The target is a cupin type-2 domain-containing protein from Actinomycetes.

Target sequence: MDIRRLEHENLTRAYGLDMKLLYPWDGMTAPFRGAWCVLRPGDASVAHAHHEHEIFIGMSGRAAVVAGGRRHEFAAGDIVFLRPGIEHHLFNDPRHGEDFAYYAIWWDQAMSAEFVAHETGEAGPA

Starting minibinder sequence: DDDDDDDDEKLIDALKIILKLARNSPKEAKKYLKKIKSNPKFSKKVIKFLQYIAKEIISFFENQ

Backbone model:
């Protein structure tokens, strides 16, 4: 049994925020990739677009998501779905006075197909 | 292709419910996840996504 605790410390600084890659880990495969992410007060993530579908799941605190030229509130209890190709970034206004923590998950059809093949053993050694 | 869009909606809707439940009662979120695992309306893909994602959400609120 593996237990992981999502913490606000001991993270890696990348893309304008602090993060920890979660998937895959030892002995686990998943049909997606994922990271635990923390935006400190005043942090803005690097704006980008990508081919993967992405979900952000707000876990604690509050921030804003800027996507498709619009700014939206994004707080604990909210889920944001980003379709492929949509440019986006997050911003934690320093006036909030607390970290914003969220769980990011992204996937494409190839990741899902690789997972199904792995589960069935069809992807065998080349 | 149309199945992928329906799956995305079902995944997001289920995650919204799980997140709301887990914030109030991780035990109730676990019960809901068990119901989804046996519900034929959810594809194998969606169930696998939920198995991994929901466990992380529930664990977060149990350990807060």
């Amino acid at each position: 049994m593996d237990i992981r605790r999502l913490e606000h410390e001991n993270l890696t600084r990348a893309y304008g925020l602090d993060m920890k890659l979660l998937y895959p880990w030892d002995g686990m495969t998943a049909p997606f990739r994922g990271a635990w992410c923390v935006l400190r007060p005043g942090d803005a993530s690097v704006a980008h677009a990508h081919h993967e579908h992405e979900i952000f799941i707000g876990m604690s605190g509050r921030a804003a998501v800027v996507a498709g030229g619009r700014r939206h509130e994004f707080a604990a209890g909210d889920i944001v779905f980003l379709r492929p190709g949509i440019e986006h970034h997050l911003f934690n206004d320093p006036r909030h006075g607390e970290d914003f923590a969220y769980y990011a998950i992204w996937w494409d059809q190839a990741m899902s197909a690789e997972f199904v093949a792995h589960e069935t053993g069809e992807a065998g050694p080349a | 292709d149309d199945d992928d869009d329906d799956d995305d909606e079902k995944l997001i809707d289920a995650l919204k419910i799980i997140l709301k439940l887990a914030r109030n009662s991780p035990k109730e979120a676990k019960k809901y996840l068990k119901k989804i695992k046996s519900n034929p309306k959810f594809s194998k893909k969606v169930i696998k996504f939920l198995q991994y994602i929901a466990k992380e959400i529930i664990s977060f609120f149990e350990n807060q």

All structures and outcomes here come from computation, so every judgment of binding is a prediction rather than a measurement.

The first candidate makes two substitutions in the binder, L19F and K45G. L19, in helix 1, rests against target I57, G77 and I79, while K45, in helix 3, only grazes target S112. The pair is predicted to weaken binding, and the starting design remains the reference. No reliable bound arrangement emerges. Phenylalanine may be too bulky here, or glycine may destabilize its helix, but the two effects cannot be separated.

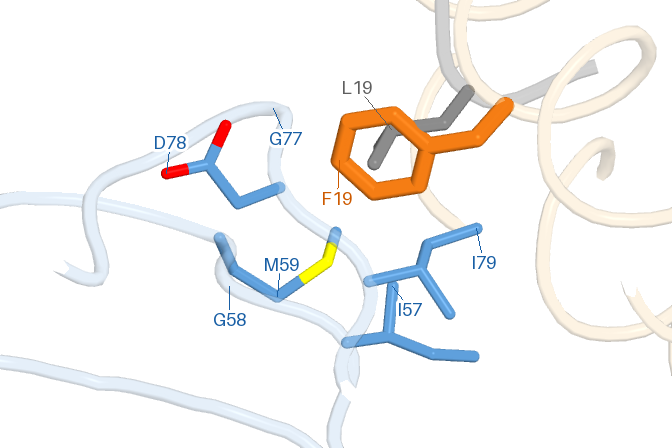
Binder L19F near target I57, G77 and I79, with the old side chain in gray, the new one in orange and target residues in blue. Each close-up shows one of several predicted models, with close polar atoms joined by dashes; the text goes by what most predictions agree on, which may be fewer bonds.

Next come F49L and I57F, both in binder helix 3. F49 lies against target P31, F32 and W107, and the binder's I57 meets the target's own I57 and M59. Predicted affinity is far lower, so neither substitution is kept. The binder cannot be placed with confidence. Plausibly, one site loses useful aromatic surface while the other receives a ring it has no room for.

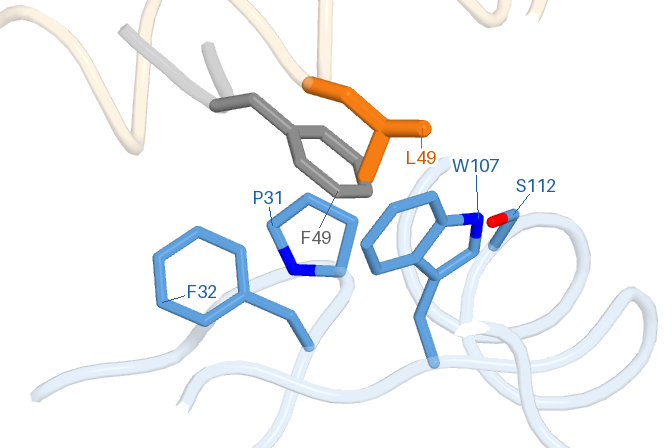
Binder F49L with target P31, F32, W107 and S112.

L15F and R23S change binder helix 1, where L15 lightly brushes target I55, I57 and I79, and R23 leans on target A76 and G77. This candidate is a poorer predicted binder and is set aside. Its position on the target is uncertain, so crowding by the ring and lost reach with serine are only possible explanations.

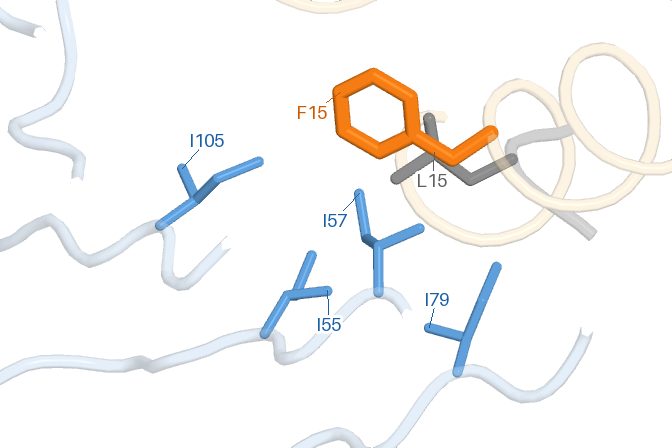
Binder L15F among target I55, I57, I79 and I105.

N63A alters a residue near the binder's C-terminus that makes only glancing contact with target R5. The modelled interaction gets weaker, and N63 stays. There is no dependable structure to inspect, and so marginal an original contact does not explain the result.

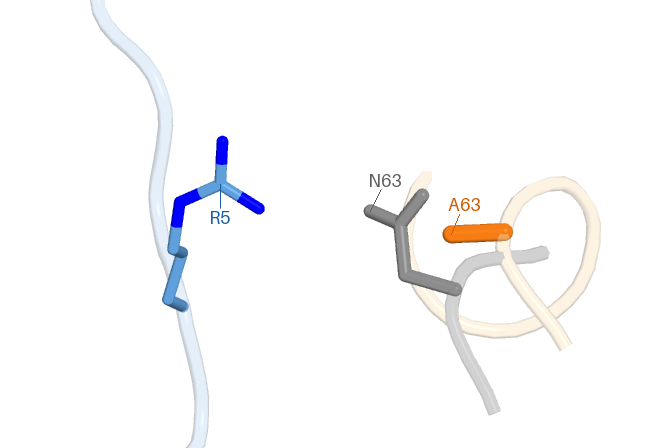
Binder N63A beside target R5.

Another candidate combines L15F and L19F. These binder leucines sit a helical turn apart, L15 just reaching target I55, I57 and I79, and L19 contacting target I57, G77 and I79. It is expected to be a weaker binder, so both leucines remain. As with the earlier candidates containing either substitution, no convincing complex forms. This surface may accommodate leucine more easily than a rigid ring, although neither change is tested alone.

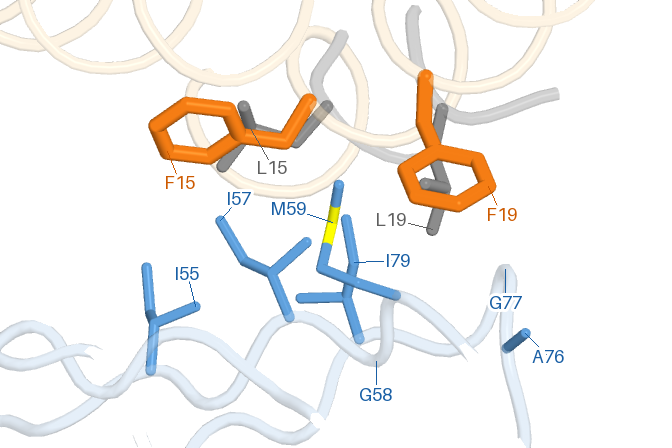
Binder L19F and L15F with target I55, I57, G77 and I79.

R23M replaces the binder arginine lying against target A76 and G77. Predicted affinity is essentially unchanged, and the reference stays as it is. Methionine touches the same residues, suggesting that a long side chain can serve here without a charge. Elsewhere, binder I12 gains contact with target I55 and binder K45 hydrogen-bonds to target S112, while binder Y52 loses target P31 and F115.

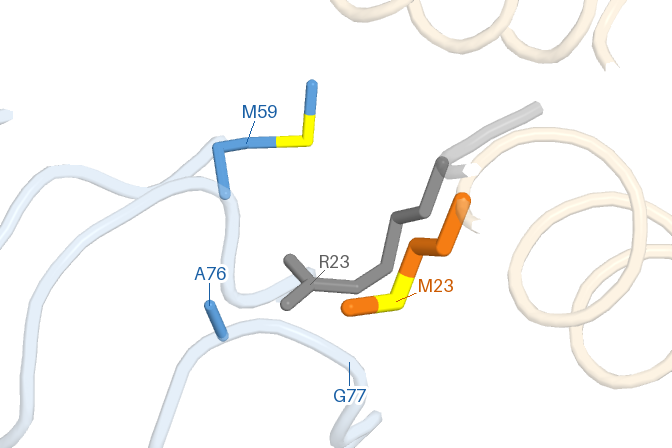
Binder R23M near target M59, A76 and G77.

D8H puts histidine in binder helix 1, where aspartate sits against target F81. The substitution is predicted to weaken binding and is dropped. No trustworthy placement is available to show why, though the larger ring may fit poorly beside F81.

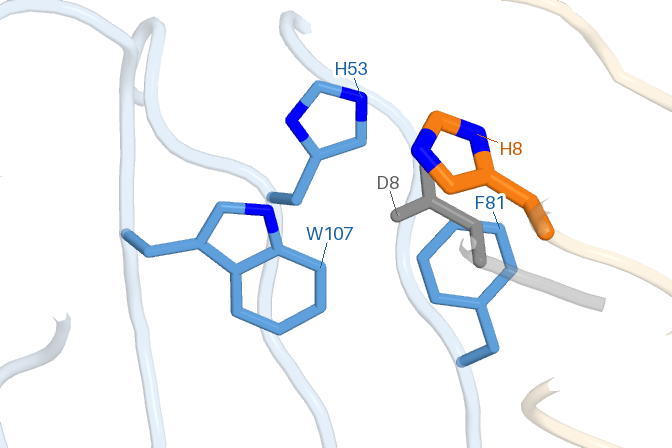
Binder D8H with target H53, F81 and W107.

K45L and Y52L come together in binder helix 3. K45 scarcely reaches target S112, whereas Y52 contacts target M28, P31, F32 and F115 and hydrogen-bonds to the backbone of target T29. Predicted affinity is far higher, and this candidate becomes the reference.

L45 now rests on target P31, and L52 settles against target A30 and F32. Binder L11 also gains contact with target W107, and binder K48 with target P31. Leucine probably suits the nonpolar surface near position 45 better than lysine does, and a smaller residue at 52 may let the helix seat more comfortably despite the lost hydrogen bond. The gain belongs to the pair.

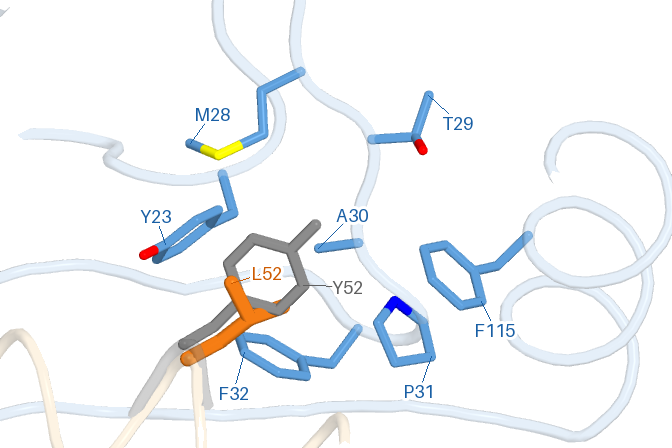
Binder Y52L with target M28, T29, A30, P31, F32 and F115.

On this background, D8N swaps the binder aspartate beside target F81 for its neutral amide counterpart. The modelled interaction gets stronger, and N8 is carried forward. Asparagine still touches F81, and binder R23 loses a hydrogen bond to the backbone of target A76, so the contacts do not explain the gain. Removing a charge beside an aromatic ring may lower the cost of shedding water. Histidine is also largely neutral, so keeping the small size may matter too.

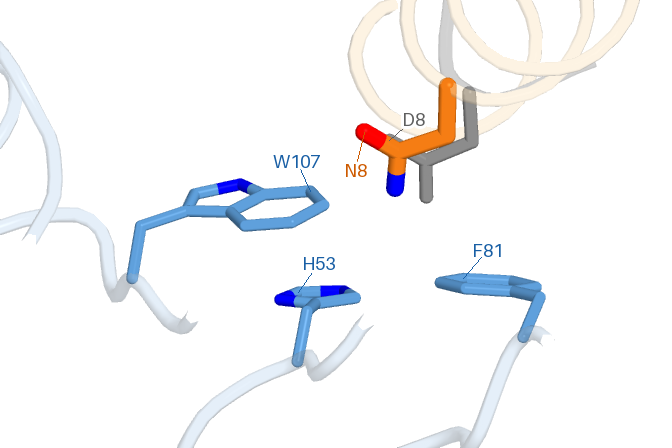
Binder D8N near target H53, F81 and W107.

L15V shortens a binder residue in faint contact with target I55 and I79, while L52Y restores tyrosine where leucine meets target A30 and F32. The result is a far poorer predicted binder and is discarded. V15 contacts target I57 and I79. Y52 regains its hydrogen bond to the target T29 backbone and spreads across target Y23, M28, A30, P31, F32 and F115. However, binder K48 loses target P31, and binder R23 loses target A76. Tyrosine may prop the binder away from its preferred seating despite its broad contacts, though valine, a weak helix former, could also be responsible.

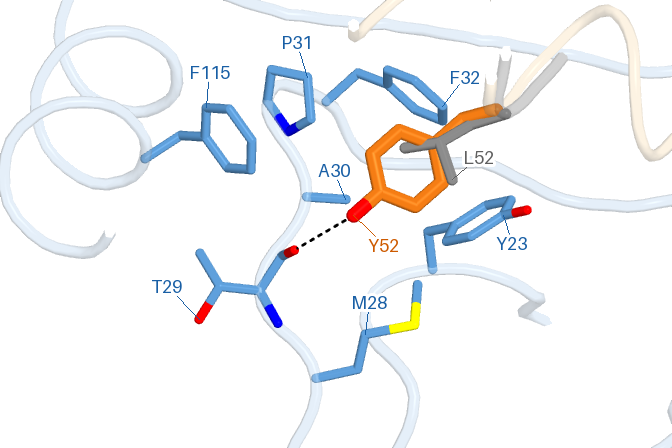
Binder L52Y with target Y23, M28, T29, A30, P31, F32 and F115.

R23M returns, now alongside E56M. In the reference, binder R23 touches target A76 and G77, and binder E56, in helix 3, forms a salt bridge with target R4 and contacts target Y103. This combination is predicted to strengthen binding, and both methionines enter the reference.

M23 keeps the arginine's partners. M56 lies against target Y23 and Y103, and its backbone hydrogen-bonds to Y103. Binder K20 also picks up target G77, and binder L52 reaches target Y23. A flexible, nonpolar side chain against tyrosine rings may be worth more than the salt bridge. The earlier neutral result for R23M points toward E56M, but that comparison comes from a different background.

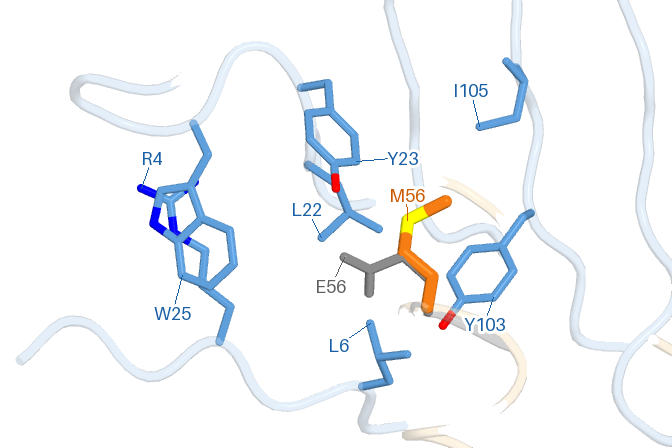
Binder E56M near target R4, Y23 and Y103.

M23Q and F60I alter the binder methionine beside target A76 and G77 and the helix 3 phenylalanine against target L6, W36 and M59. The modelled interaction gets much weaker, and neither is retained. Q23 only skims target G77. I60 keeps L6 and M59 and adds target Y103, but no longer reaches W36. Binder L19 also loses target I57, and binder K20 loses target G77. Looser packing along helix 1 and the missing aromatic contact could both contribute.

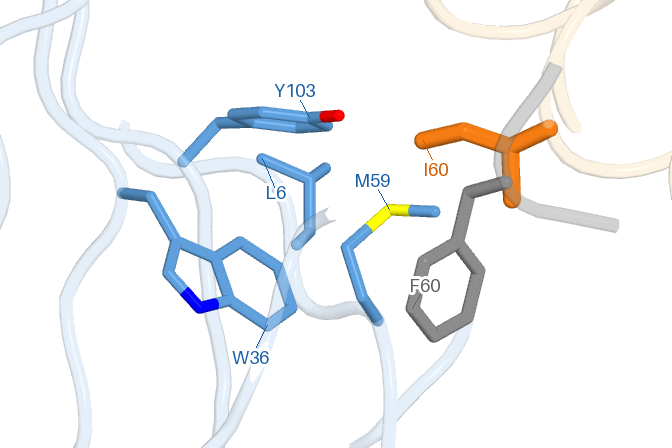
Binder F60I among target L6, W36, M59 and Y103.

K16D reverses the charge of a binder helix 1 residue that lies along target I79. Predicted binding is about the same, so K16 stays. Aspartate makes only slight contact with target G77 and I79, and binder K20 loses G77. These contacts appear to contribute little.

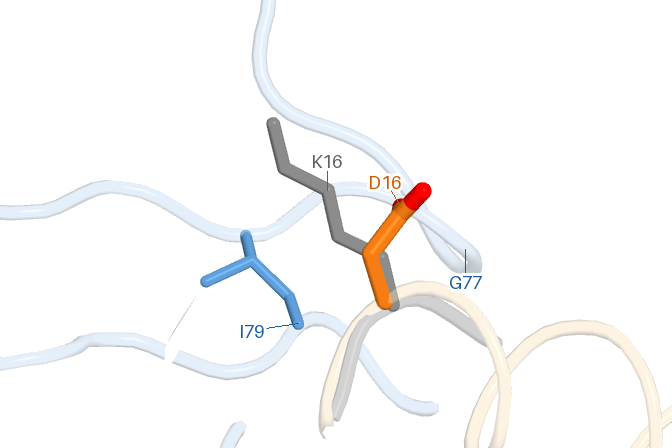
Binder K16D beside target G77 and I79.

I57W introduces tryptophan where the binder's isoleucine meets target I57, M59 and Y103. This candidate is expected to be a much weaker binder and is not kept. It has no well-defined position on the target. Together with the earlier candidate containing I57F, this suggests a snug site with too little room for an aromatic ring.

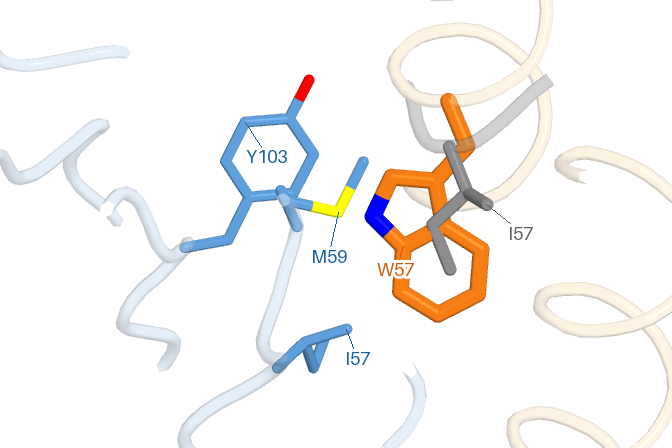
Binder I57W with target I57, M59 and Y103.

F49R and F60Y replace two binder phenylalanines, the first against target P31, F32 and W107, the second against target L6, W36 and M59. Predicted affinity hardly moves, and the reference is unchanged. Both new residues keep those partners, and R49 adds hydrogen bonds to target S112 and the P31 backbone. Binder M56 gains target I105, while binder L52 and I57 lose target Y23 and M59, respectively. Arginine's long stem and flat head may stand in for the ring, with nearby polar groups helping to accommodate its charge.

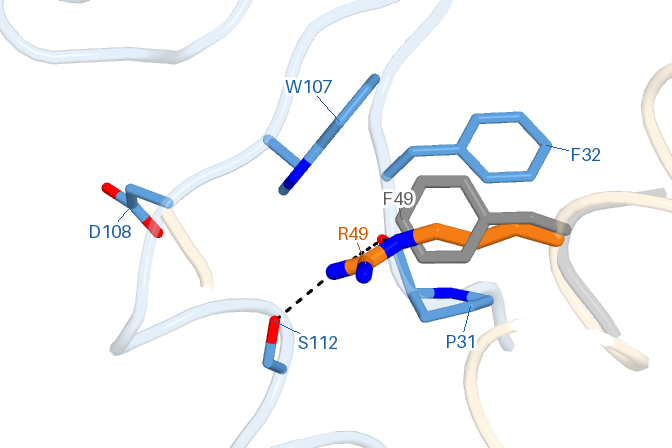
Binder F49R near target P31, F32, W107 and S112.

L45T places threonine where the binder's leucine touches target P31 and F115. Predicted affinity is lower, so leucine remains. T45 holds on to P31 but loses F115, while binder M56 gains target L22. This single substitution shows that position 45 matters in its own right, probably through leucine's nonpolar reach and perhaps its greater preference for a helix.

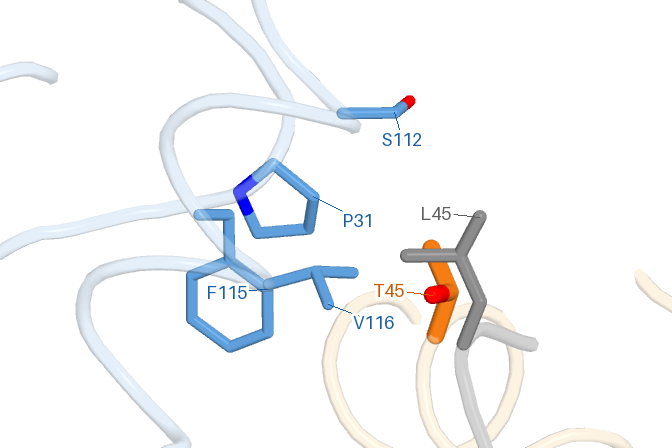
Binder L45T with target P31, S112, F115 and V116.

S59E is paired with F60Y in binder helix 3. S59 has no persistent partner on the target, and F60 contacts target L6, W36 and M59. The candidate is a comparable predicted binder and does not replace the reference. E59 likewise finds no lasting contact, while Y60 retains W36 and M59 but loses L6. Both candidates with tyrosine at 60 hold level, consistent with either ring serving against W36.

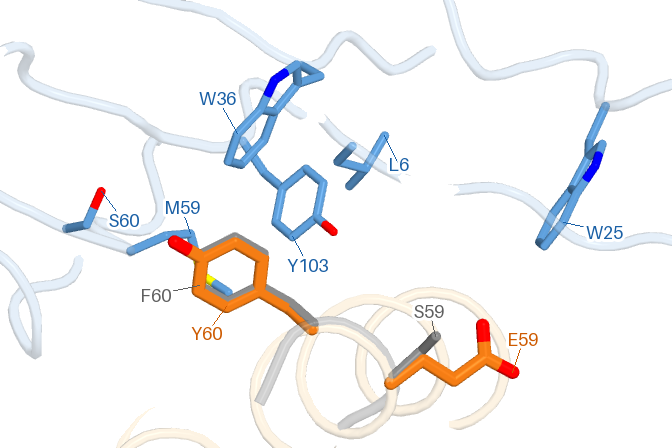
Binder F60Y and S59E near target L6, W36 and M59.

K20R and L45A change the binder lysine beside target G77 and the leucine against target P31 and F115. Together they are predicted to weaken binding greatly, and both are dropped. R20 gains a hydrogen bond to the G77 backbone and a salt bridge with target D78, and binder F49 reaches target I105. However, A45 has no stable contact, and binder K48 loses target P31. Given the L45T result, shortening the leucine is the likelier cause, although R20 is not tested alone.

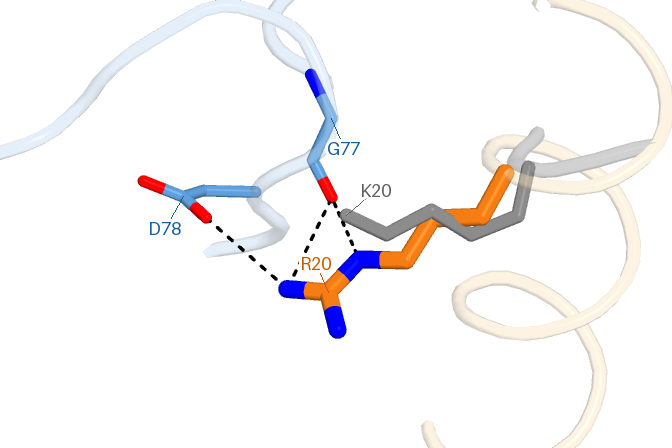
Binder K20R beside target G77 and D78.

The best design overall carries D8N, R23M, K45L, Y52L and E56M. It is a far better predicted binder than the starting design, and its interface is modelled with confidence.

Final sequence: DDDDDDDNEKLIDALKIILKLAMNSPKEAKKYLKKIKSNPKFSKLVIKFLQLIAKMIISFFENQ

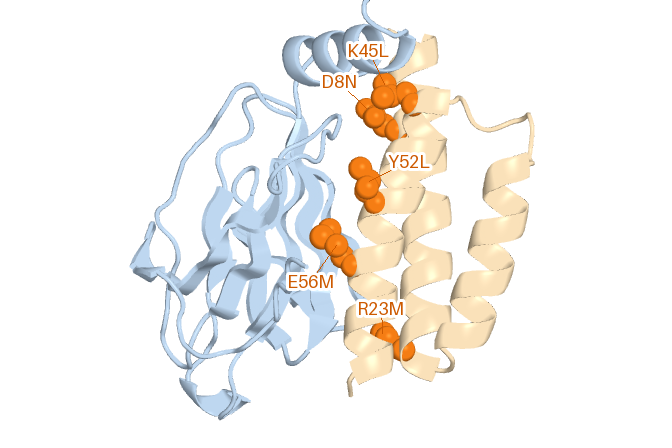
The whole final complex, with the target in pale blue, the binder in pale orange and side chains that differ from the start as orange spheres.

The predictions favor a largely nonpolar face built from binder helices 1 and 3. On helix 3, they favor leucine at 45 to reach target P31 and F115, leucine at 52 against target Y23, A30 and F32, and methionine at 56 against target Y23 and Y103, though the last two arrive in paired changes. Binder position 57 suits a compact aliphatic residue such as isoleucine, and 60 suits phenylalanine or tyrosine against target W36. Binder position 49 appears to need a large side chain spanning target P31, F32 and W107, with arginine tolerated as well as phenylalanine. Binder K48, I53 and F61 complete this face but are untested.

On binder helix 1, the predictions favor a small, neutral asparagine at 8 beside target F81, the original leucines at 15 and 19, and methionine or arginine at 23 against target A76 and G77. Position 16 tolerates either charge. The changes to avoid in the binder are shorter residues at 45, bulky rings at 57, histidine at 8 and, for unclear reasons, alanine at 63. Paired substitutions also argue against phenylalanine at 15 or 19, tyrosine at 52, and smaller aliphatic residues at 49 or 60. Across these candidates, well-fitted nonpolar side chains are a better guide to predicted affinity than added hydrogen bonds or salt bridges.